Side-chain swaps in a minibinder against a DUF1311 domain-containing protein

The target is a DUF1311 domain-containing protein from Betaproteobacteria.

Target sequence: MKTVALAGWVMTLLIAPVGAQTGTAASRQAELEAEALKNCEANQTSLNLCSFHRYKKGDAELNRTYQAQLARMTSKVDAQRYREAQRAWLKYAEADCLFRNGPREDSGTIWPLLQNTCLAEHTEARLRILQQYLNCTQDGCPGQ

Starting binder sequence: DVDDVLEALRELLADILELAEEAEDEEDREILLELYEELKEEVAEDAEDGGEDALEEIFIYNMQYLYILLRRMKSSRFDFFEEYR

Here is the predicted structure of the unmutated complex.
Amino acid sequence: MKTVALAGWVMTLLIAPVGAQTGTAASRQAELEAEALKNCEANQTSLNLCSFHRYKKGDAELNRTYQAQLARMTSKVDAQRYREAQRAWLKYAEADCLFRNGPREDSGTIWPLLQNTCLAEHTEARLRILQQYLNCTQDGCPGQ
Amino acid sequence: DVDDVLEALRELLADILELAEEAEDEEDREILLELYEELKEEVAEDAEDGGEDALEEIFIYNMQYLYILLRRMKSSRFDFFEEYR
Repeated sequence: MKTVALAGWVMTLLIAPVGAQTGTAASRQAELEAEALKNCEANQTSLNLCSFHRYKKGDAELNRTYQAQLARMTSKVDAQRYREAQRAWLKYAEADCLFRNGPREDSGTIWPLLQNTCLAEHTEARLRILQQYLNCTQDGCPGQ
Repeated sequence: DVDDVLEALRELLADILELAEEAEDEEDREILLELYEELKEEVAEDAEDGGEDALEEIFIYNMQYLYILLRRMKSSRFDFFEEYR
């Protein structure tokens, strides 16, 4: 077992099951999100929280779908190409959202709403594509 | 209350600092350290004369920003194989 526990820890704080948050910060965030979800349009803070919830939900499902497809792939070359495609997509989505919304430092308190929404839209669109790959059951499916 | 949100902010600051110290990439580490210092200063300013609402807005904003930063800094959750085996 040589996995760098520190690197795994880095991703656990933010990628770990948000609904299973255990720290004070994680518990407070979950509580705030649950309250905002009762009326997302109540104020700017609720819009920010609800858009963040949307983005995280899509991101978690995307990662789960991505991992499920990788797990069934038997060709290392195909798996590498699949990973490379996903990394390229992530860079594209981030660049597109930077173009559309501008940098954080120029945007004020509306920035989380704009950024979360843009990232959620890209994530949901990518999820549909990855679901098509995973749900492909005929001969000649991508990565099979 | 104010004390609860401050505790959450202190934990967030500690987490950011730990992430920065554990980051292998120098650019990623510098970004996280900059966030840590900016947040620490903002919390100190608002702890004196800000109310619970101001501190809570700071907390919400920076939780979201940290998530987005970490998402783009590494794709390691997409490449779980071979990196340390």

All structures and effects described here are computed, with outcomes judged from interface scores, and none is measured by experiment.

The first mutant carries D79N in the binder's fourth helix and ranks level with the starting design. Asp79 forms salt bridges with the target's Arg83 and Arg87, whereas the uncharged Asn79 finds no lasting partner. The binder shifts and brings its Tyr84 against the target's Tyr66 and Gln86, which may offset the loss. The starting sequence remains the working design.

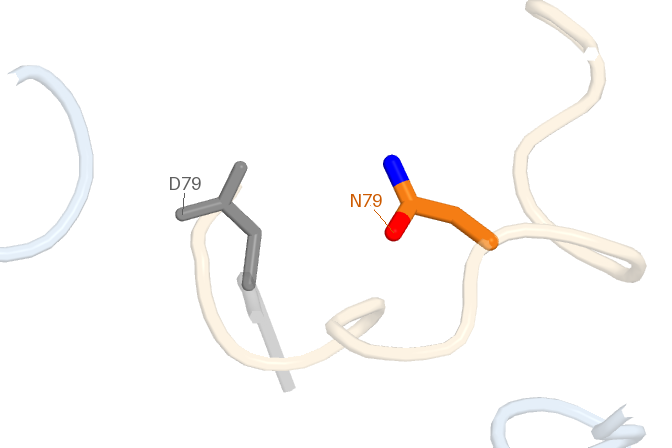
D79N, with the old binder laid onto the new pose and no target residue near enough to draw; in close-ups the old side chain is gray, the new one orange and target residues blue. These views use one predicted model apiece and draw its polar contacts as dashes; the text counts only contacts that most of the models share.

Combining E18L, D79P and Y84R also leaves the ranking essentially unchanged. Binder positions 18 and 84 have no persistent contact before or after, and Pro79 gives up the salt bridges of Asp79. The binder's Glu83 now pairs with the target's Arg83, so another carboxylate may be standing in. The swaps are not kept.

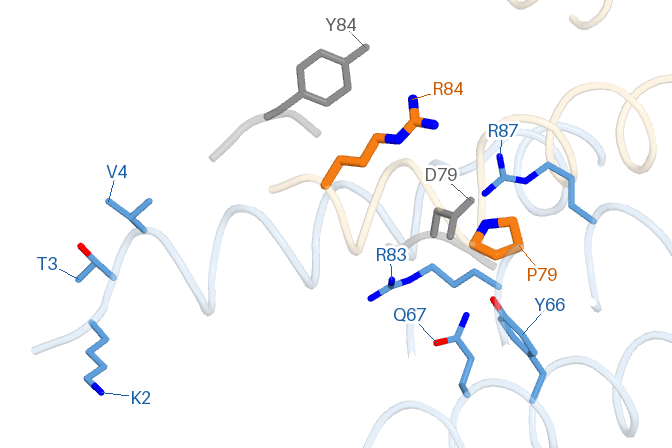
D79P and Y84R, with target residues including Tyr66, Gln67, Arg83 and Arg87.

D15T, in the first helix, makes no appreciable difference to the score. Asp15 rests against the target's Leu13, while Thr15 meets the target's Trp9 as the binder repositions. One contact with a nonpolar side chain replaces another, and the working design stays as it is.

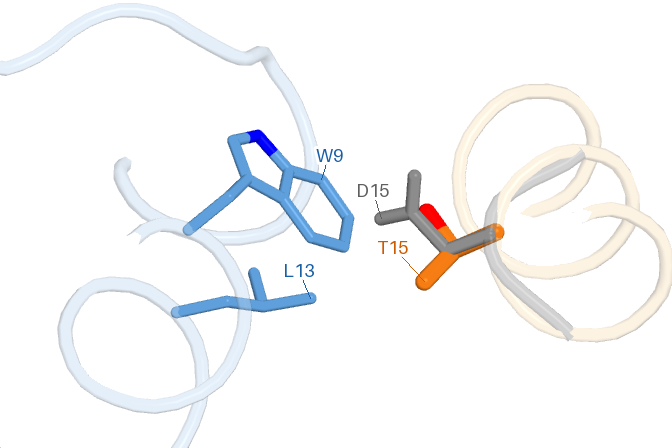
D15T beside the target's Trp9 and Leu13.

The V5W mutant ranks higher than the working design. Val5, in the binder's first helix, reaches only the target's Arg28, but Trp5 covers both Arg28 and Leu32. A broad indole ring can lie along an arginine and bury a neighboring leucine, which plausibly explains the gain. The binder also resettles, bringing its Leu12 onto the target's Ala25 while its Glu11 loses hydrogen bonds to the backbone of the target's Thr24 and Ala25. This mutant becomes the working design.

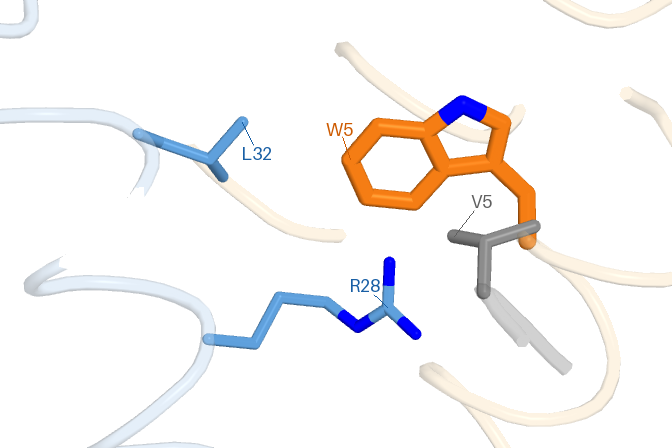
V5W with the target's Arg28 and Leu32.

L12F is inferior by the score. Leu12, in the first helix, sits against the target's Ala25, which the larger Phe12 only grazes. The rigid ring probably fits this spot less well than a branched aliphatic chain. The binder moves, its Glu83 leaves the target's Lys56, and the swap is discarded.

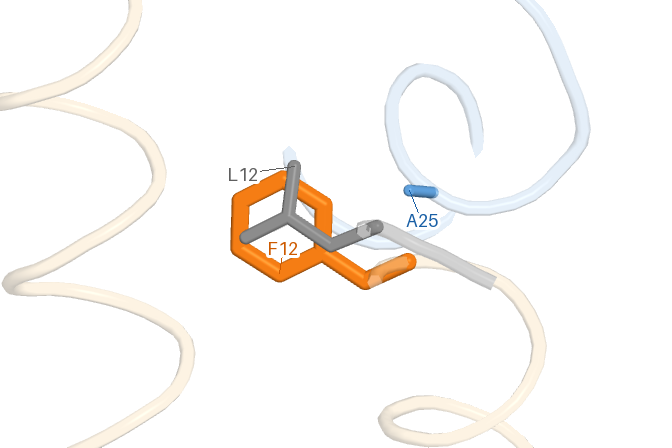
L12F next to the target's Ala25.

With D4S, near the binder's amino terminus, the design ranks lower. Asp4 makes only marginal contact with the target's Arg28, and Ser4 hydrogen-bonds to it, so the local contacts do not explain the decline. Removing a negative charge near the arginine may matter, as may the lost hydrogen bonds between the binder's Tyr84 and the target's Asp59. Asp4 is retained.

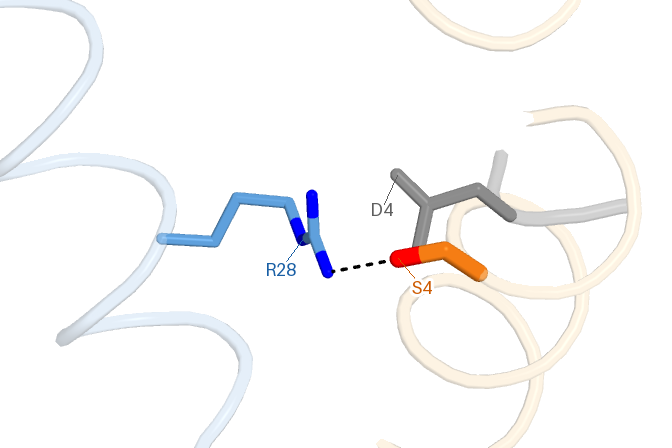
D4S with the target's Arg28.

The F80V mutant, altered in the fourth helix, also ranks below the working design. Phe80 lies against the target's Ala26, whereas Val80 merely brushes the target's Tyr66. The nearby binder residues Glu82 and Glu83 lose their respective links to the target's Ser27 and Lys56. The large ring may help position this end of the binder, and it stays.

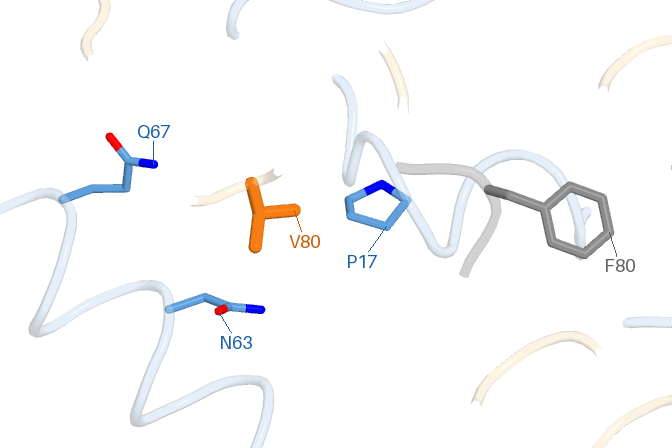
F80V, with the old binder laid onto the new pose and the target's Pro17, Asn63 and Gln67 drawn.

A mutant bearing E11M, E38L and Y67H ranks far lower. Met11 makes fuller contact with the target's Thr24 than Glu11 does, and Leu38 loses the faint contact of Glu38 with the target's Arg104. In the third helix, His67 still lies against the target's Phe52, Tyr55 and Lys56 but lacks the hydrogen bond from Tyr67 to the target's Asp59. The shorter ring is a plausible contributor, although no swap is tested alone. All three are dropped.

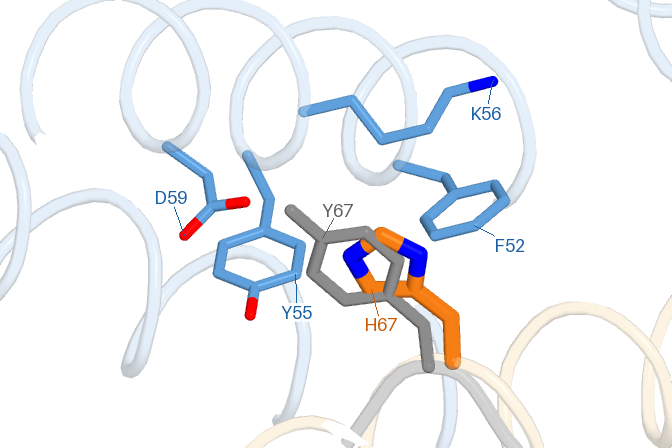
Y67H among the target's Phe52, Tyr55, Lys56 and Asp59.

Together, A8E, Y61W and E83W give a design that is inferior by the score. Glu8 contacts the target's Arg28, as Ala8 does. Trp61 keeps the contacts of Tyr61 with the target's Arg104 and Trp111 but loses Pro112, and Trp83 forfeits the salt bridge from Glu83 to the target's Lys56. The larger side chains thus reach no new partners. The loss cannot be assigned to one swap, and none is kept.

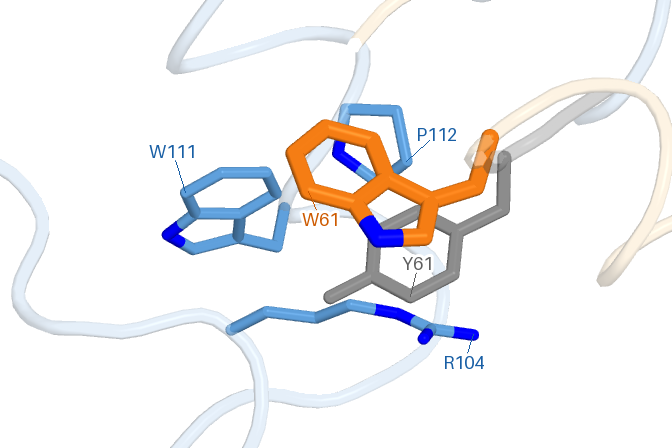
Y61W with the target's Arg104, Trp111 and Pro112.

I68Q, in the third helix, neither raises nor lowers the ranking. Ile68 touches the target's Trp111 and Leu119, while Gln68 keeps only Leu119. A new hydrogen bond from the binder's Tyr61 to the backbone of the target's Thr109 may compensate. This nonpolar patch appears to tolerate an amide, but Ile68 remains in the working design.

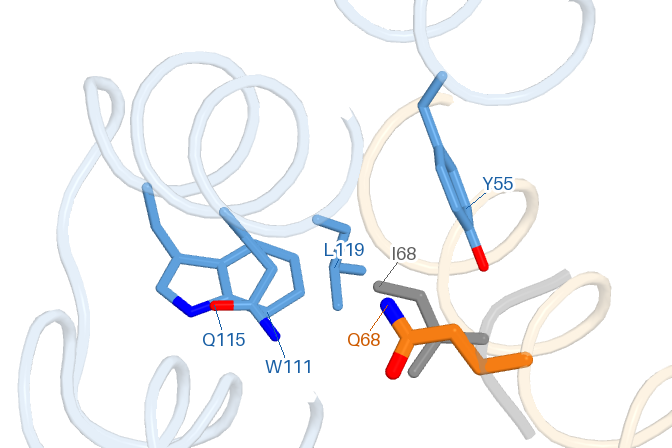
I68Q near the target's Tyr55, Trp111, Gln115 and Leu119.

The mutant with Y65P, F81L and E83R is far inferior by the score. Pro65 still touches the target's Arg104, as Tyr65 does, but proline lacks a backbone amide hydrogen and could distort the third helix. Leu81 loses the light contacts of Phe81, and the charge reversal at binder position 83 removes the salt bridge to the target's Lys56. The binder's Tyr61 and Ile68 also leave the target's Trp111. These effects cannot be separated, and the set is rejected.

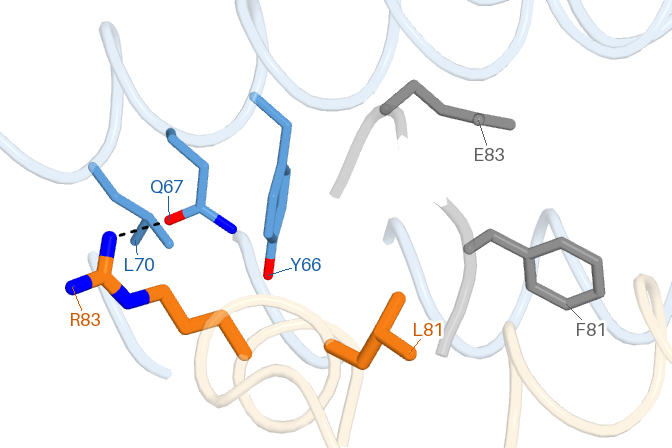
E83R and F81L, with the old binder laid onto the new pose and the target's Tyr66, Gln67 and Leu70 drawn.

Q64I, in the middle of the third helix, is superior by the score. Gln64 touches the target's Phe52 and hydrogen-bonds to its Asn116 and the backbone of its Asn48. Ile64 gives up those bonds and nestles against the target's Asn48, Phe52 and Pro112. Nonpolar contact with the two rings probably outweighs hydrogen bonds that an amide could also make with water. As the binder adjusts, its Glu11 regains the backbone hydrogen bonds to the target's Thr24 and Ala25. The working design now carries V5W and Q64I.

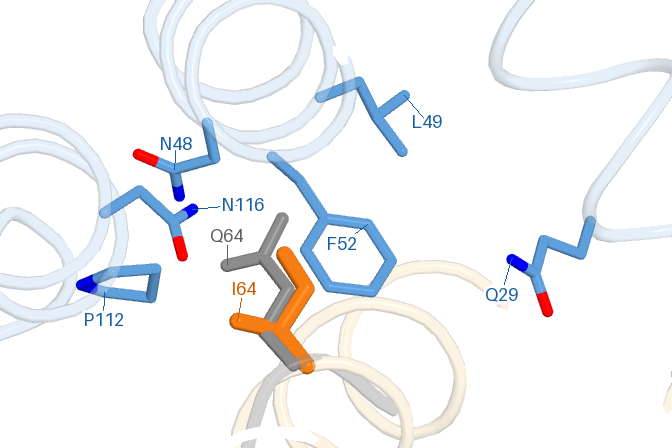
Q64I with target residues including Asn48, Phe52, Pro112 and Asn116.

The F78I mutant ranks about even with this design. Phe78, in the fourth helix, has no consistent partner in the current pose, and Ile78 only skims the target's Arg87. Little is exchanged at the interface, and the swap is not adopted.

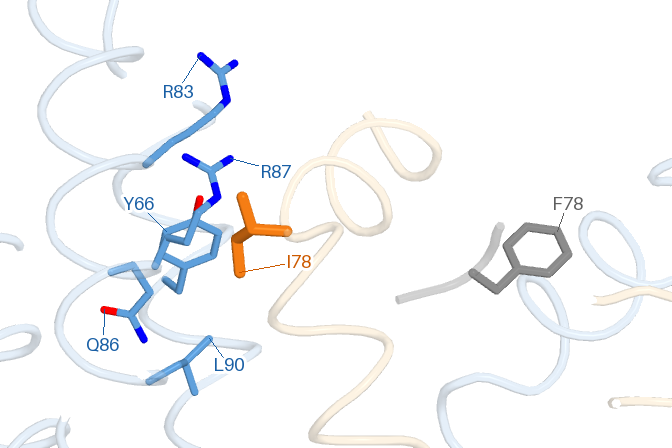
F78I, with the old binder laid onto the new pose, near the target's Tyr66, Arg83, Gln86, Arg87 and Leu90.

S76V likewise leaves the score much as it is. Neither Ser76 nor Val76, at the end of the third helix, engages the target reliably. The binder's Arg77 and Phe78 move onto the target's Leu90 and Arg87, respectively, without evident benefit, so Ser76 stays.

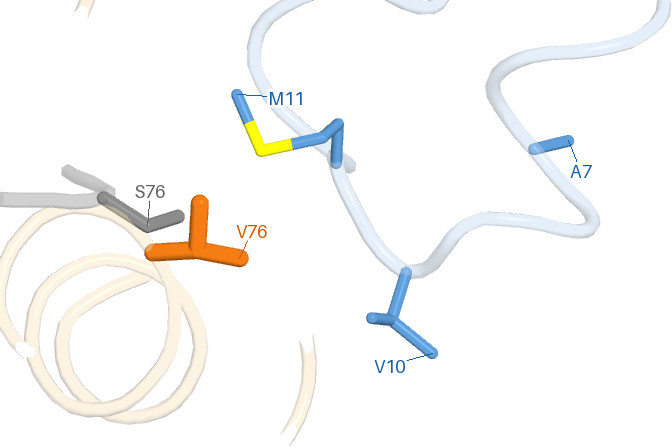
S76V with the target's Ala7, Val10 and Met11.

For M63N, in the third helix, the ranking again holds steady. Met63 lies against the target's Gln29 and Phe52. The shorter Asn63 loses Phe52 but adds a hydrogen bond to Gln29, an apparently even trade of nonpolar for polar contact. The working design is unchanged.

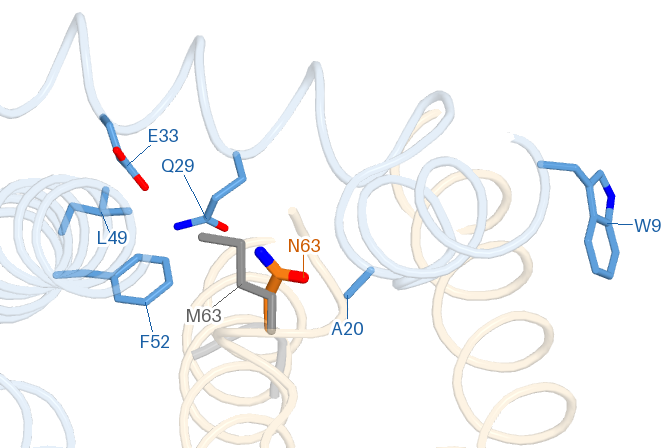
M63N with target residues including Gln29, Leu49 and Phe52.

F78Y is equivalent to the working design by the score. Tyr78 settles against the target's Tyr66 and Gln86, where Phe78 has no stable contact. The added contacts bring no gain, which suggests that this position contributes little, and the swap is set aside.

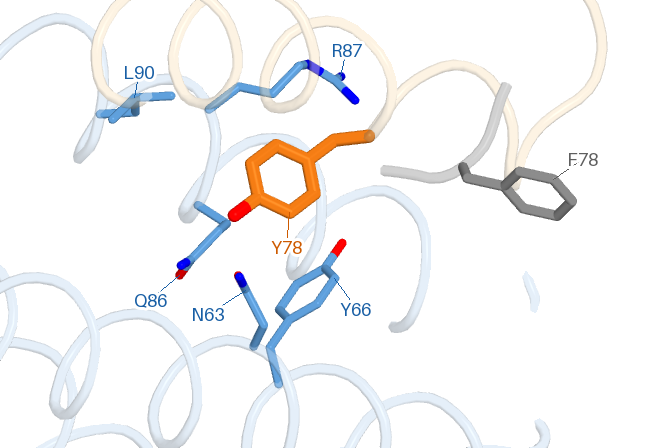
F78Y, with the old binder laid onto the new pose, near the target's Asn63, Tyr66, Gln86, Arg87 and Leu90.

Introducing I64Q, F78L and F80V together makes the design rank far lower. Gln64 recovers its earlier hydrogen bonds but loses the contact of Ile64 with the target's Pro112. Leu78 just reaches the target's Asn63, and Val80 loses the slight contact of Phe80 with the target's Gln67. The decline agrees with the single mutants, in which Gln64 and Val80 each rank below their alternatives, although the share of each swap here is unknown. None is carried forward.

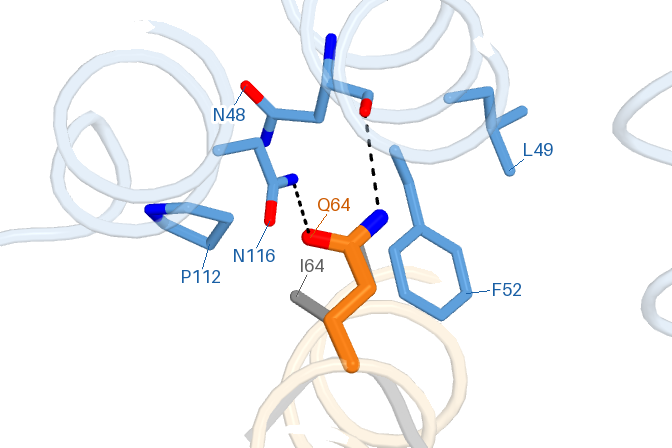
I64Q with the target's Asn48, Leu49, Phe52, Pro112 and Asn116.

I60Q, in the third helix, has no clear effect on rank. Ile60 contacts the target's Leu32 and Leu49. Gln60 keeps Leu49, exchanges Leu32 for the target's Thr45 and hydrogen-bonds to its Asn48. The mixed polar and nonpolar surroundings seem to suit either side chain, and Ile60 is retained.

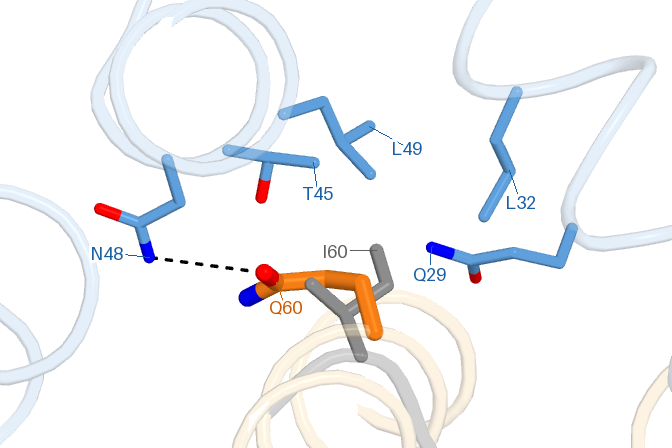
I60Q among the target's Gln29, Leu32, Thr45, Asn48 and Leu49.

The mutant combining F59L, I60V and M63V ranks higher than the working design. Phe59 spans the target's Ala25, Arg28, Gln29 and Leu32, of which Leu59 keeps only Ala25. Val60 holds the target's Leu49 and trades Leu32 for Thr45, while Val63 keeps the target's Gln29 and releases Phe52. These reduced contacts do not themselves explain the gain. Smaller side chains may let the third helix seat better, and farther along it the binder's Ser75 now meets the target's Leu90. No swap can be credited alone, and all three are kept.

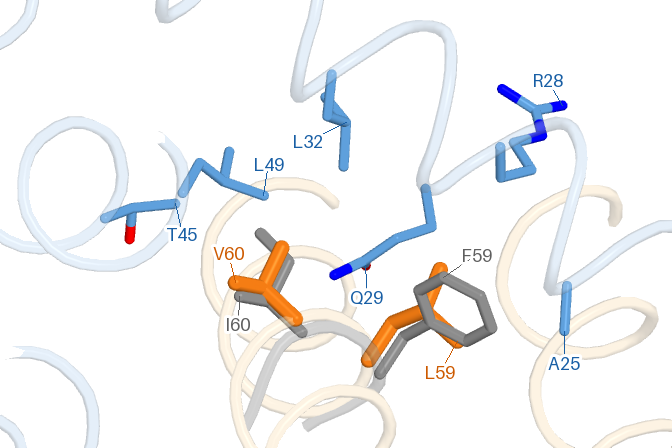
F59L and I60V with the target's Ala25, Arg28, Gln29, Leu32, Thr45 and Leu49.

This last mutant, carrying V5W, F59L, I60V, M63V and Q64I, is the best design overall. It ranks far higher than the start, and its interface is predicted with confidence.

Final binder sequence: DVDDWLEALRELLADILELAEEAEDEEDREILLELYEELKEEVAEDAEDGGEDALEEILVYNVIYLYILLRRMKSSRFDFFEEYR

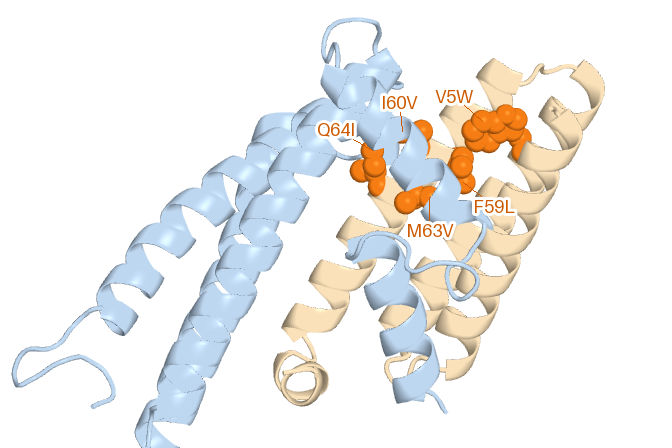
The whole final complex, with the target pale blue, the binder pale orange and side chains that differ from the start shown as orange spheres.

The predictions favor an interface carried mainly by the binder's first and third helices. The best-supported choices are a large aromatic side chain at binder position 5, covering the target's Arg28 and Leu32, and a branched nonpolar one at position 64, against the target's Phe52 and Pro112. Compact aliphatic residues at binder positions 59, 60 and 63 are favored as a set. The binder's Tyr61 and Tyr65 engage the target's Arg104, Tyr67 reaches from the target's Phe52 to its Asp59, and Ile68 covers its Trp111 and Leu119. In the final model, the binder's Asp4, Glu38 and Arg71 form salt bridges with the target's Arg28, Arg104 and Asp59, respectively, and its Glu11 hydrogen-bonds to the target backbone.

Binder positions 15, 76, 78 and 79 are predicted to tolerate the single swaps tried, as are 60, 63 and 68 when given an amide. The predictions disfavor Ser4, Phe12, Gln64 and Val80 in the binder. They also counsel caution with Trp61, Pro65, His67 and replacement of Glu83, although these appear only within combinations that rank lower.